A minibinder against a Desulfovibrio NlpC/P60 family protein

The binder covered a patch of this Desulfovibrio NlpC/P60 family protein where a proline-rich loop presents a phenylalanine, bordered by short stretches of strand and helix and by several arginines.

Target sequence: MMDLDQYVGLPWKLGGRDSRGLDCFGLVRLVLAEQAGILLPDWLDDPDALARSVSDRCRAFERHRPDMDFFLPVPPFRQQVLDIAAFFRGGVMWHMGILVEYPDIILHIEDTTGSQRESLSRRPDLRAQLGGFYRARCR

Starting binder, 64 residues: MRSEAERERVKKVLRPIFRAANEALRDGDEERARRKQAQLEDRYATGDADMKRIVLEVAEEFAQ

Folding the sequences together gives this model.
Amino acid sequence: MMDLDQYVGLPWKLGGRDSRGLDCFGLVRLVLAEQAGILLPDWLDDPDALARSVSDRCRAFERHRPDMDFFLPVPPFRQQVLDIAAFFRGGVMWHMGILVEYPDIILHIEDTTGSQRESLSRRPDLRAQLGGFYRARCR
Amino acid sequence: MRSEAERERVKKVLRPIFRAANEALRDGDEERARRKQAQLEDRYATGDADMKRIVLEVAEEFAQ
């Protein structure tokens, strides 16, 4: 009964946490809250989470990654709808999206385009940085 | 479309990669798991429709 198309076409906003503007984490957080009832912290008190540079946001993601012990790594090609696609640069997570169609169609948001569905097969730049999928635990 | 013999040869290449990925995840070896994930993702993404189906078939073997 999930309607994931409602999350397509939403605008980018650094530090955004609702449908009027989202960053990559904000989009994942919103979808998990509304579709699965999984509530993630918003991390808006971390100044690096609001940084414009990718490097600074990477530091914020890595600082909070241990707090994401609700996320379990998913074996290759066992990902399911609502699993989190995680993208790494130099071993550090810098971007994320959420699976909307198995095996590789994700919903994610970028500054220049807003939120959209994308096939990882058609984005070799993103696919080269994919570290895997993670499943949020239902609580 | 590949013959049964050709499909089995492809699966024999894929199974060790899936096995190594699952072992790396079990062992907490994140770097190795990411490397094996990348190998499988690349074979899926660059493969034709038949190869993509084979990758998913082998993935199902490891779901059990």

All three binder helices met the target's Phe77, and helix 2 also ran past its Ser121 and Arg127. All structures and outcomes came from computation, not from experiment. Each mutant was built on the best design so far, the incumbent, and compared with it.

(1) After E41A, the modelled interface was plausibly more stable. In helix 2, Glu41 had lain against the target's Phe77, Arg127 and Leu130, whereas alanine touched only Arg127. Removing a carboxylate from partly nonpolar surroundings may have helped. Elsewhere, binder Glu60 gained a salt bridge to target Arg78, and binder Gln37 left target Gly132. E41A was carried forward.

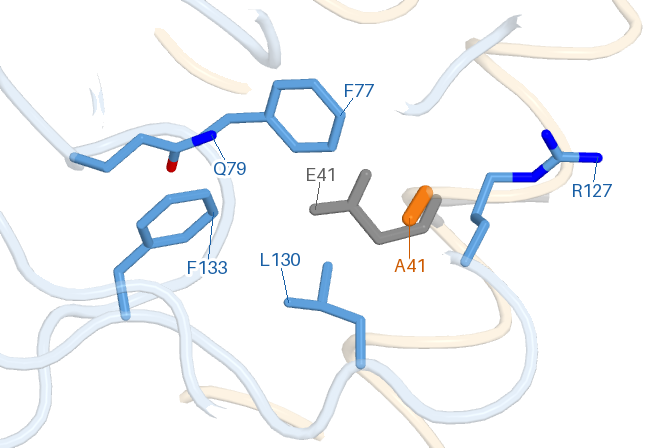
E41A beside target Phe77, Arg127 and Leu130, with the old side chain gray, the new one orange and target residues blue. Here and below, any dashes link polar atoms that lie close in one sampled model; only those that persist from model to model count as bonds in the text.

(2) With L25I+R34Y, predicted affinity roughly matched the incumbent's. In helix 1, Ile25 kept leucine's contact with target Pro73 but lost Pro75. In helix 2, Tyr34 rested on target Phe88 and Gly131 as arginine had, and binder Gln37 gained a hydrogen bond to the Gly131 backbone. These changes may have cancelled out, and the incumbent stayed.

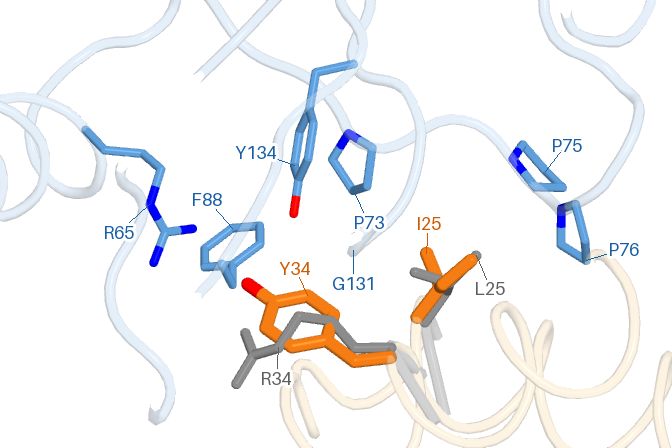
L25I+R34Y with target Pro73, Pro75, Phe88 and Gly131.

(3) R34L+Q37M was predicted to be strongly affinity-lowering. Leu34 retained target Gly131 but lacked arginine's contact with Phe88, while Met37 added target Pro75 to glutamine's contact with Pro76. This stretch of helix 2 may prefer polar groups near the target backbone, though neither replacement was isolated. Both were dropped.

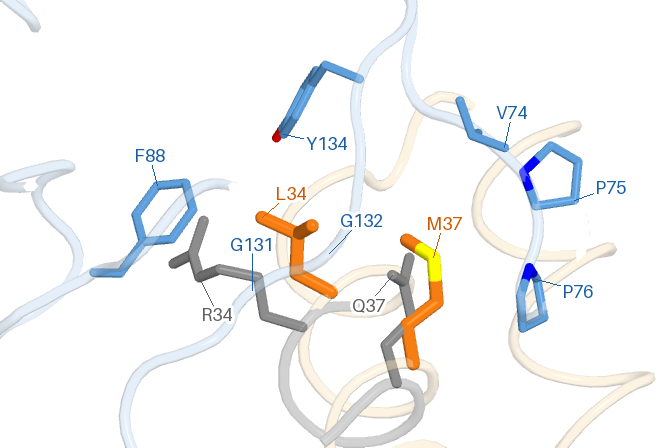
R34L+Q37M with target Pro75, Pro76, Phe88 and Gly131.

(4) The A38K+A41N mutant, modelled with the target, seemed a stronger binder. In helix 2, Ala38 had grazed target Leu130 and Lys38 grazed Ala128 instead, while Asn41 lay against target Arg127 just as alanine had. The contacts did not explain the gain. Both replacements entered the incumbent.

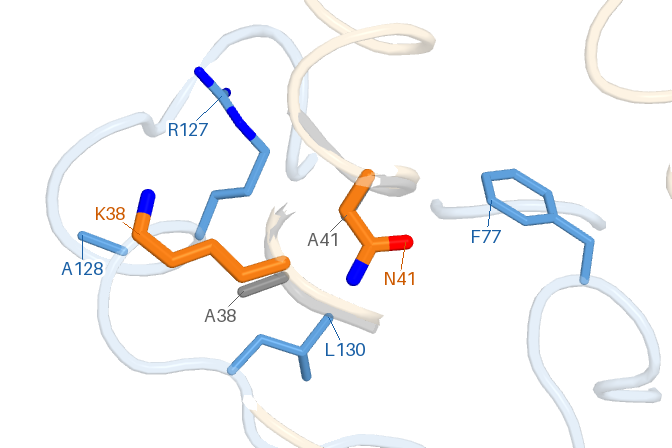
A38K+A41N with target Arg127, Ala128 and Leu130.

(5) After F18Q+A45L, the binder showed a large loss in predicted affinity, and no reliable bound arrangement emerged. Phe18 in helix 1 had covered target Pro76 and Phe77, and Ala45 in helix 2 had sat against Ser121 and Arg127. Loss of the aromatic cover, crowding by leucine, or both could have been responsible. Neither was kept.

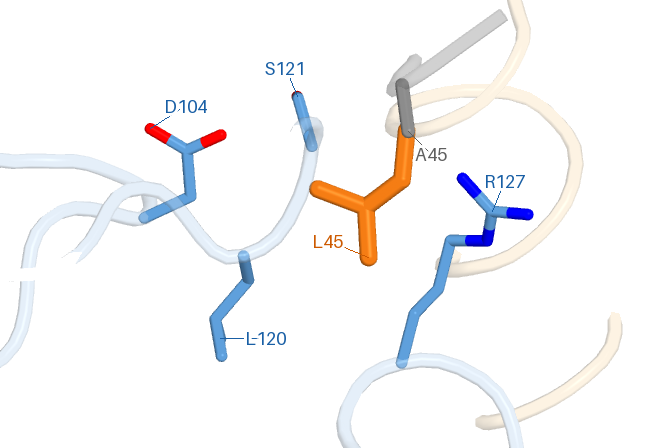
A45L with target Asp104, Ser121 and Arg127.

(6) After Y44L+E60Y, the computed interface was plausibly far less stable. Tyr44 in helix 2 had contacted target Phe77 and Pro103, and Glu60 in helix 3 had paired with target Arg78. The mutant, which gave up both that ring and that charge, could not be placed with confidence and was discarded.

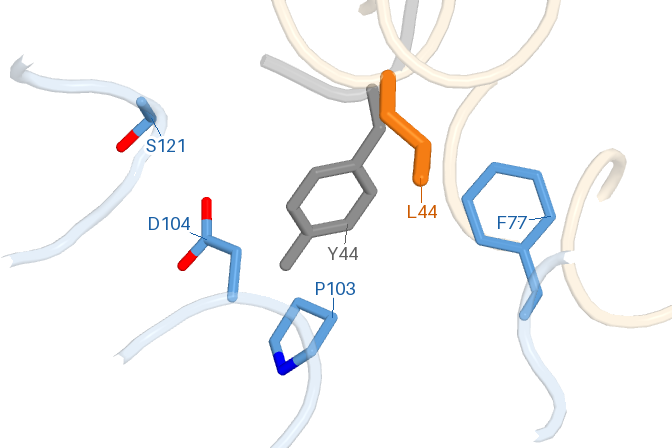
Y44L with target Phe77 and Pro103.

(7) With F18I+A45E, predicted affinity fell far below the incumbent's. Ile18 lost phenylalanine's hold on target Pro76 and Phe77. Glu45 added hydrogen bonds to target Ser121 but brought its charge close to Asp104, and binder Asn41 left target Arg127. Lost nonpolar contact and charge repulsion were both credible causes. The incumbent stood.

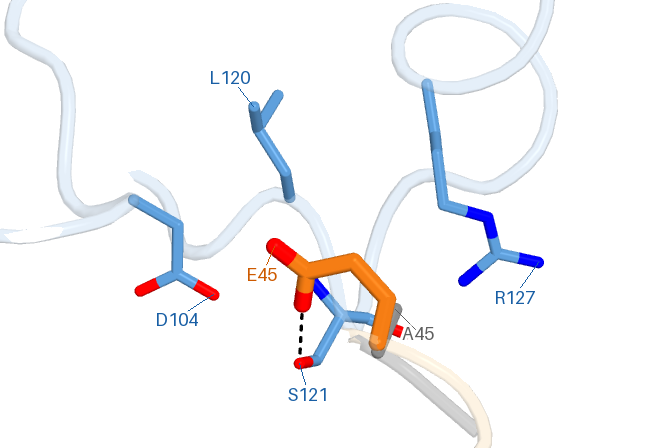
A45E with target Asp104, Leu120, Ser121 and Arg127.

(8) K38A+T46S was classed as affinity-lowering in the prediction. In helix 2, Lys38 and Thr46 had only brushed target Ala128 and Arg127, respectively, and their smaller successors made no lasting contact. Such marginal contacts explained little, although the result was consistent with some benefit from lysine in mutant 4. The pair was not retained.

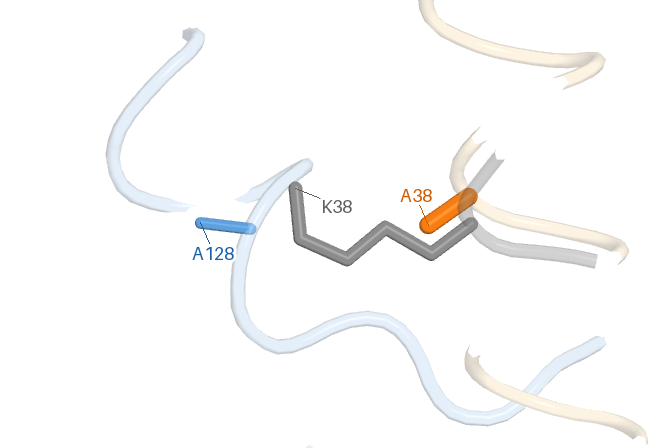
K38A with target Ala128.

(9) The L56E mutant, modelled in the complex, appeared a much weaker binder. Leu56 in helix 3 had lain against target Phe77 and Tyr102. Glutamate kept only Tyr102, and binder Asn41 lost target Arg127. This single replacement suggested that the two rings needed a hydrophobic partner, since a carboxylate is costly to strip of water. Leucine stayed.

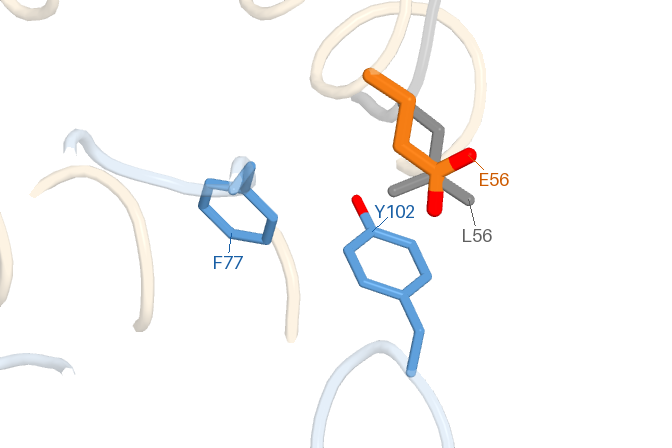
L56E with target Phe77 and Tyr102.

(10) After D42Q+V55F, the binder was expected to lose affinity relative to the incumbent. In helix 2, Gln42 reduced aspartate's salt bridge with target Arg127 to a hydrogen bond. In helix 3, Phe55 touched target Phe77 as valine had, but binder Leu56 lost that ring, perhaps through crowding. New contacts from binder Gln37 and Lys38 apparently did not compensate, and the pair was dropped.

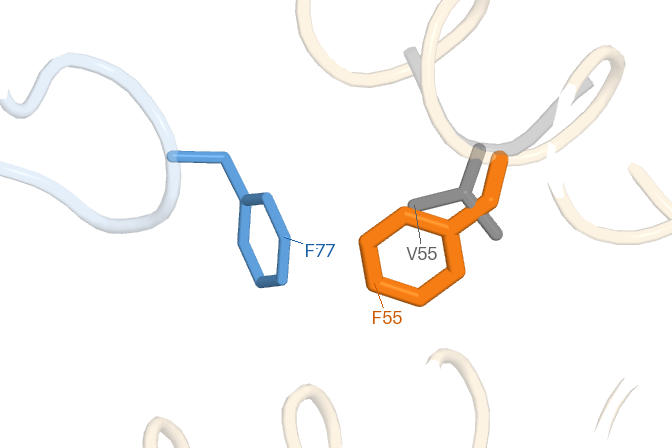
V55F with target Phe77.

(11) After Q37H+Y44R, the predicted interface was plausibly much less stable. His37 touched target Pro76 and Gly132 but lacked the hydrogen bond that the incumbent's Gln37 made to the Gly131 backbone. Arg44 kept tyrosine's partners, target Phe77 and Pro103, and added a salt bridge to Asp104 and a hydrogen bond to Ser121. These additions may have been worth less than the lost ring or backbone bond. Neither replacement was adopted.

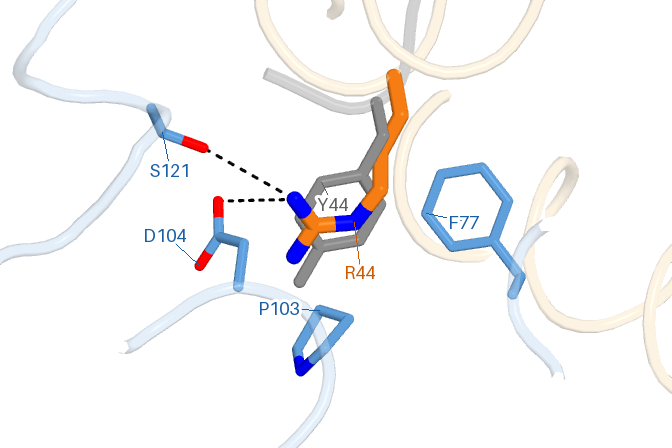
Y44R with target Phe77, Pro103, Asp104 and Ser121.

(12) With F18W+L40F, computed affinity decreased sharply, and the binding geometry became uncertain. Phe18 and Leu40 had both met target Pro76 and Phe77, from helices 1 and 2. Enlarging both at once may have overfilled the space around that loop. The incumbent was unchanged.

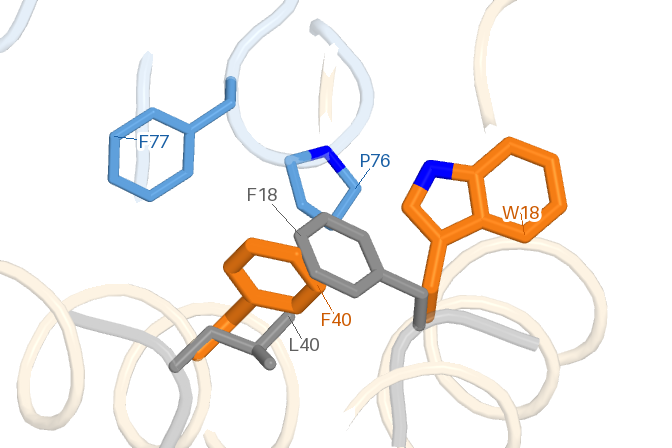
F18W+L40F with target Pro76 and Phe77.

(13) A20E was predicted to be affinity-preserving. Neither alanine nor glutamate at this helix 1 position made steady contact with the target, which probably explained why the charge was tolerated. It was not carried forward.

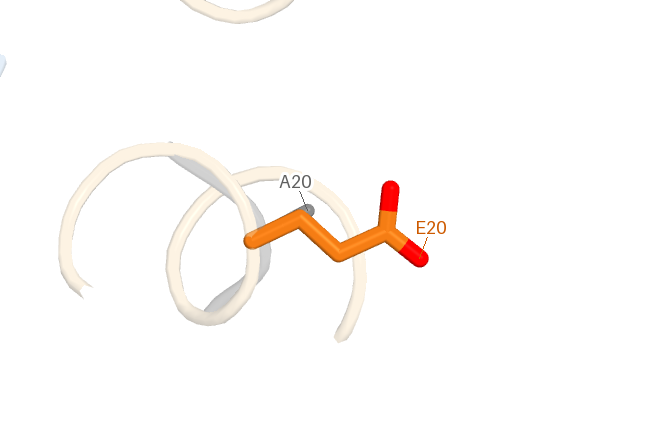
A20E, with no target residue near enough to be drawn.

(14) L25I+R34Y, now modelled alongside Lys38 and Asn41, seemed to give a stronger binder. Ile25 again kept target Pro73 and lost Pro75. This time Tyr34 left arginine's partners, target Phe88 and Gly131, to lie against Leu130 and hydrogen-bond to the Ala128 backbone. That placement may explain why a pair that was neutral in mutant 2 helped in this background. Both replacements joined the incumbent.

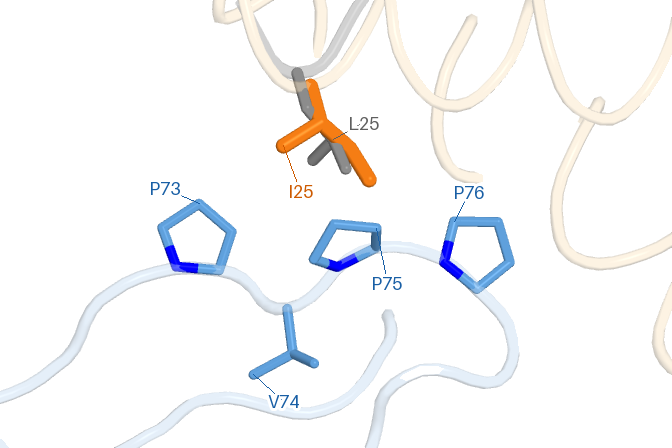
L25I with target Pro73, Val74, Pro75 and Pro76.

(15) After Y44T+T46Q, the binder showed a steep loss in expected affinity, and its position on the target could not be established. Tyr44 had rested on target Phe77 and Pro103, whereas Thr46 had scarcely reached Arg127. Losing the ring was the likelier cause, though it was not tested alone. The mutant was set aside.

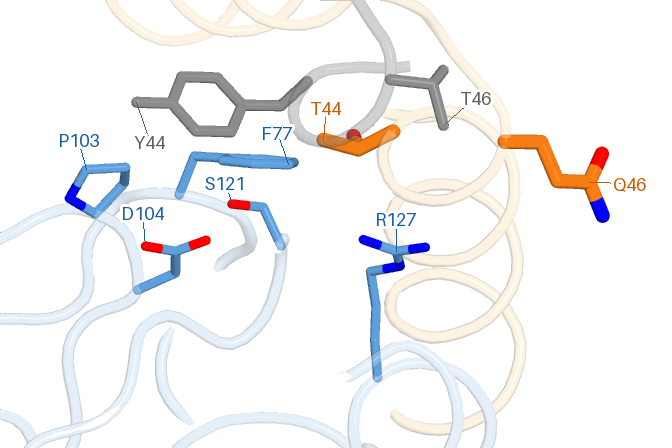
Y44T+T46Q with target Phe77, Pro103 and Arg127.

(16) After I25L+Q37M, the modelled interface was plausibly less stable. Leu25 touched target Pro75 in place of Pro73. Met37 stayed on target Pro76 but lost glutamine's hydrogen bond to the Gly131 backbone. Either change may have outweighed a new contact between binder Leu40 and target Phe77. The incumbent remained.

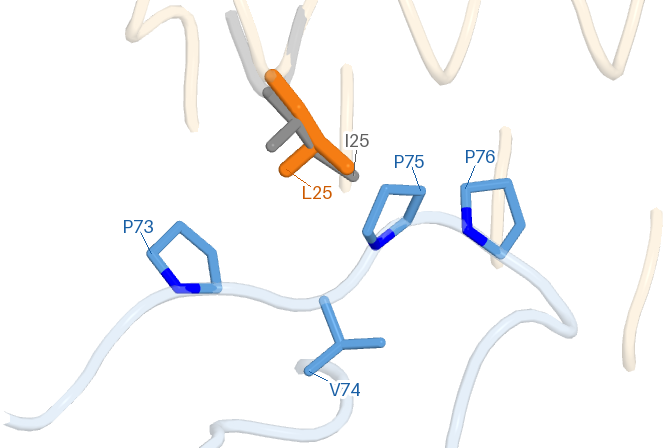
I25L with target Pro73 and Pro75.

The best design was mutant 14, which carried L25I+R34Y+A38K+E41N relative to the start. It was predicted to bind far better than the starting design, with a confidently modelled interface.

Final binder: MRSEAERERVKKVLRPIFRAANEAIRDGDEERAYRKQKQLNDRYATGDADMKRIVLEVAEEFAQ

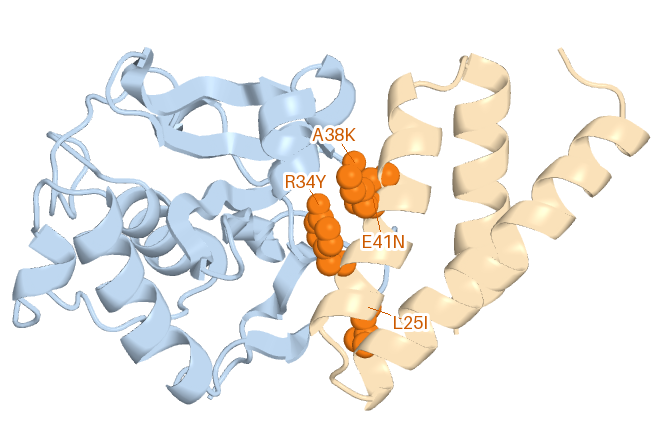
The final complex, with the target pale blue, the binder pale orange and the side chains of L25I+R34Y+A38K+E41N as orange spheres.

The predictions favored a hydrophobic enclosure around the target's Pro76 and Phe77, formed by binder Phe18, Ala21, Leu40, Tyr44, Val55, Leu56 and Ala59. The evidence for a nonpolar side chain at 56 was the most direct. Every mutant that replaced Phe18 or Tyr44 also fared far worse, although each carried a second replacement.

Around that core, the favored binder paired Asp42 and Glu60 with target Arg127 and Arg78, and used Tyr34 and Gln37 to hydrogen-bond to the target backbone at Ala128 and Gly131. It also had Ile25 against target Pro73, lysine at 38, an uncharged residue at 41 and a small one at 45. Of these preferences, only the removal of Glu41 was tested alone.

The predictions argued against putting charge into the enclosure, enlarging its side chains, placing an acid near target Asp104, or giving up the amide of binder Gln37. Extra contacts did not reliably improve predicted binding, and a neutral pair of replacements proved worth retesting once nearby residues had changed.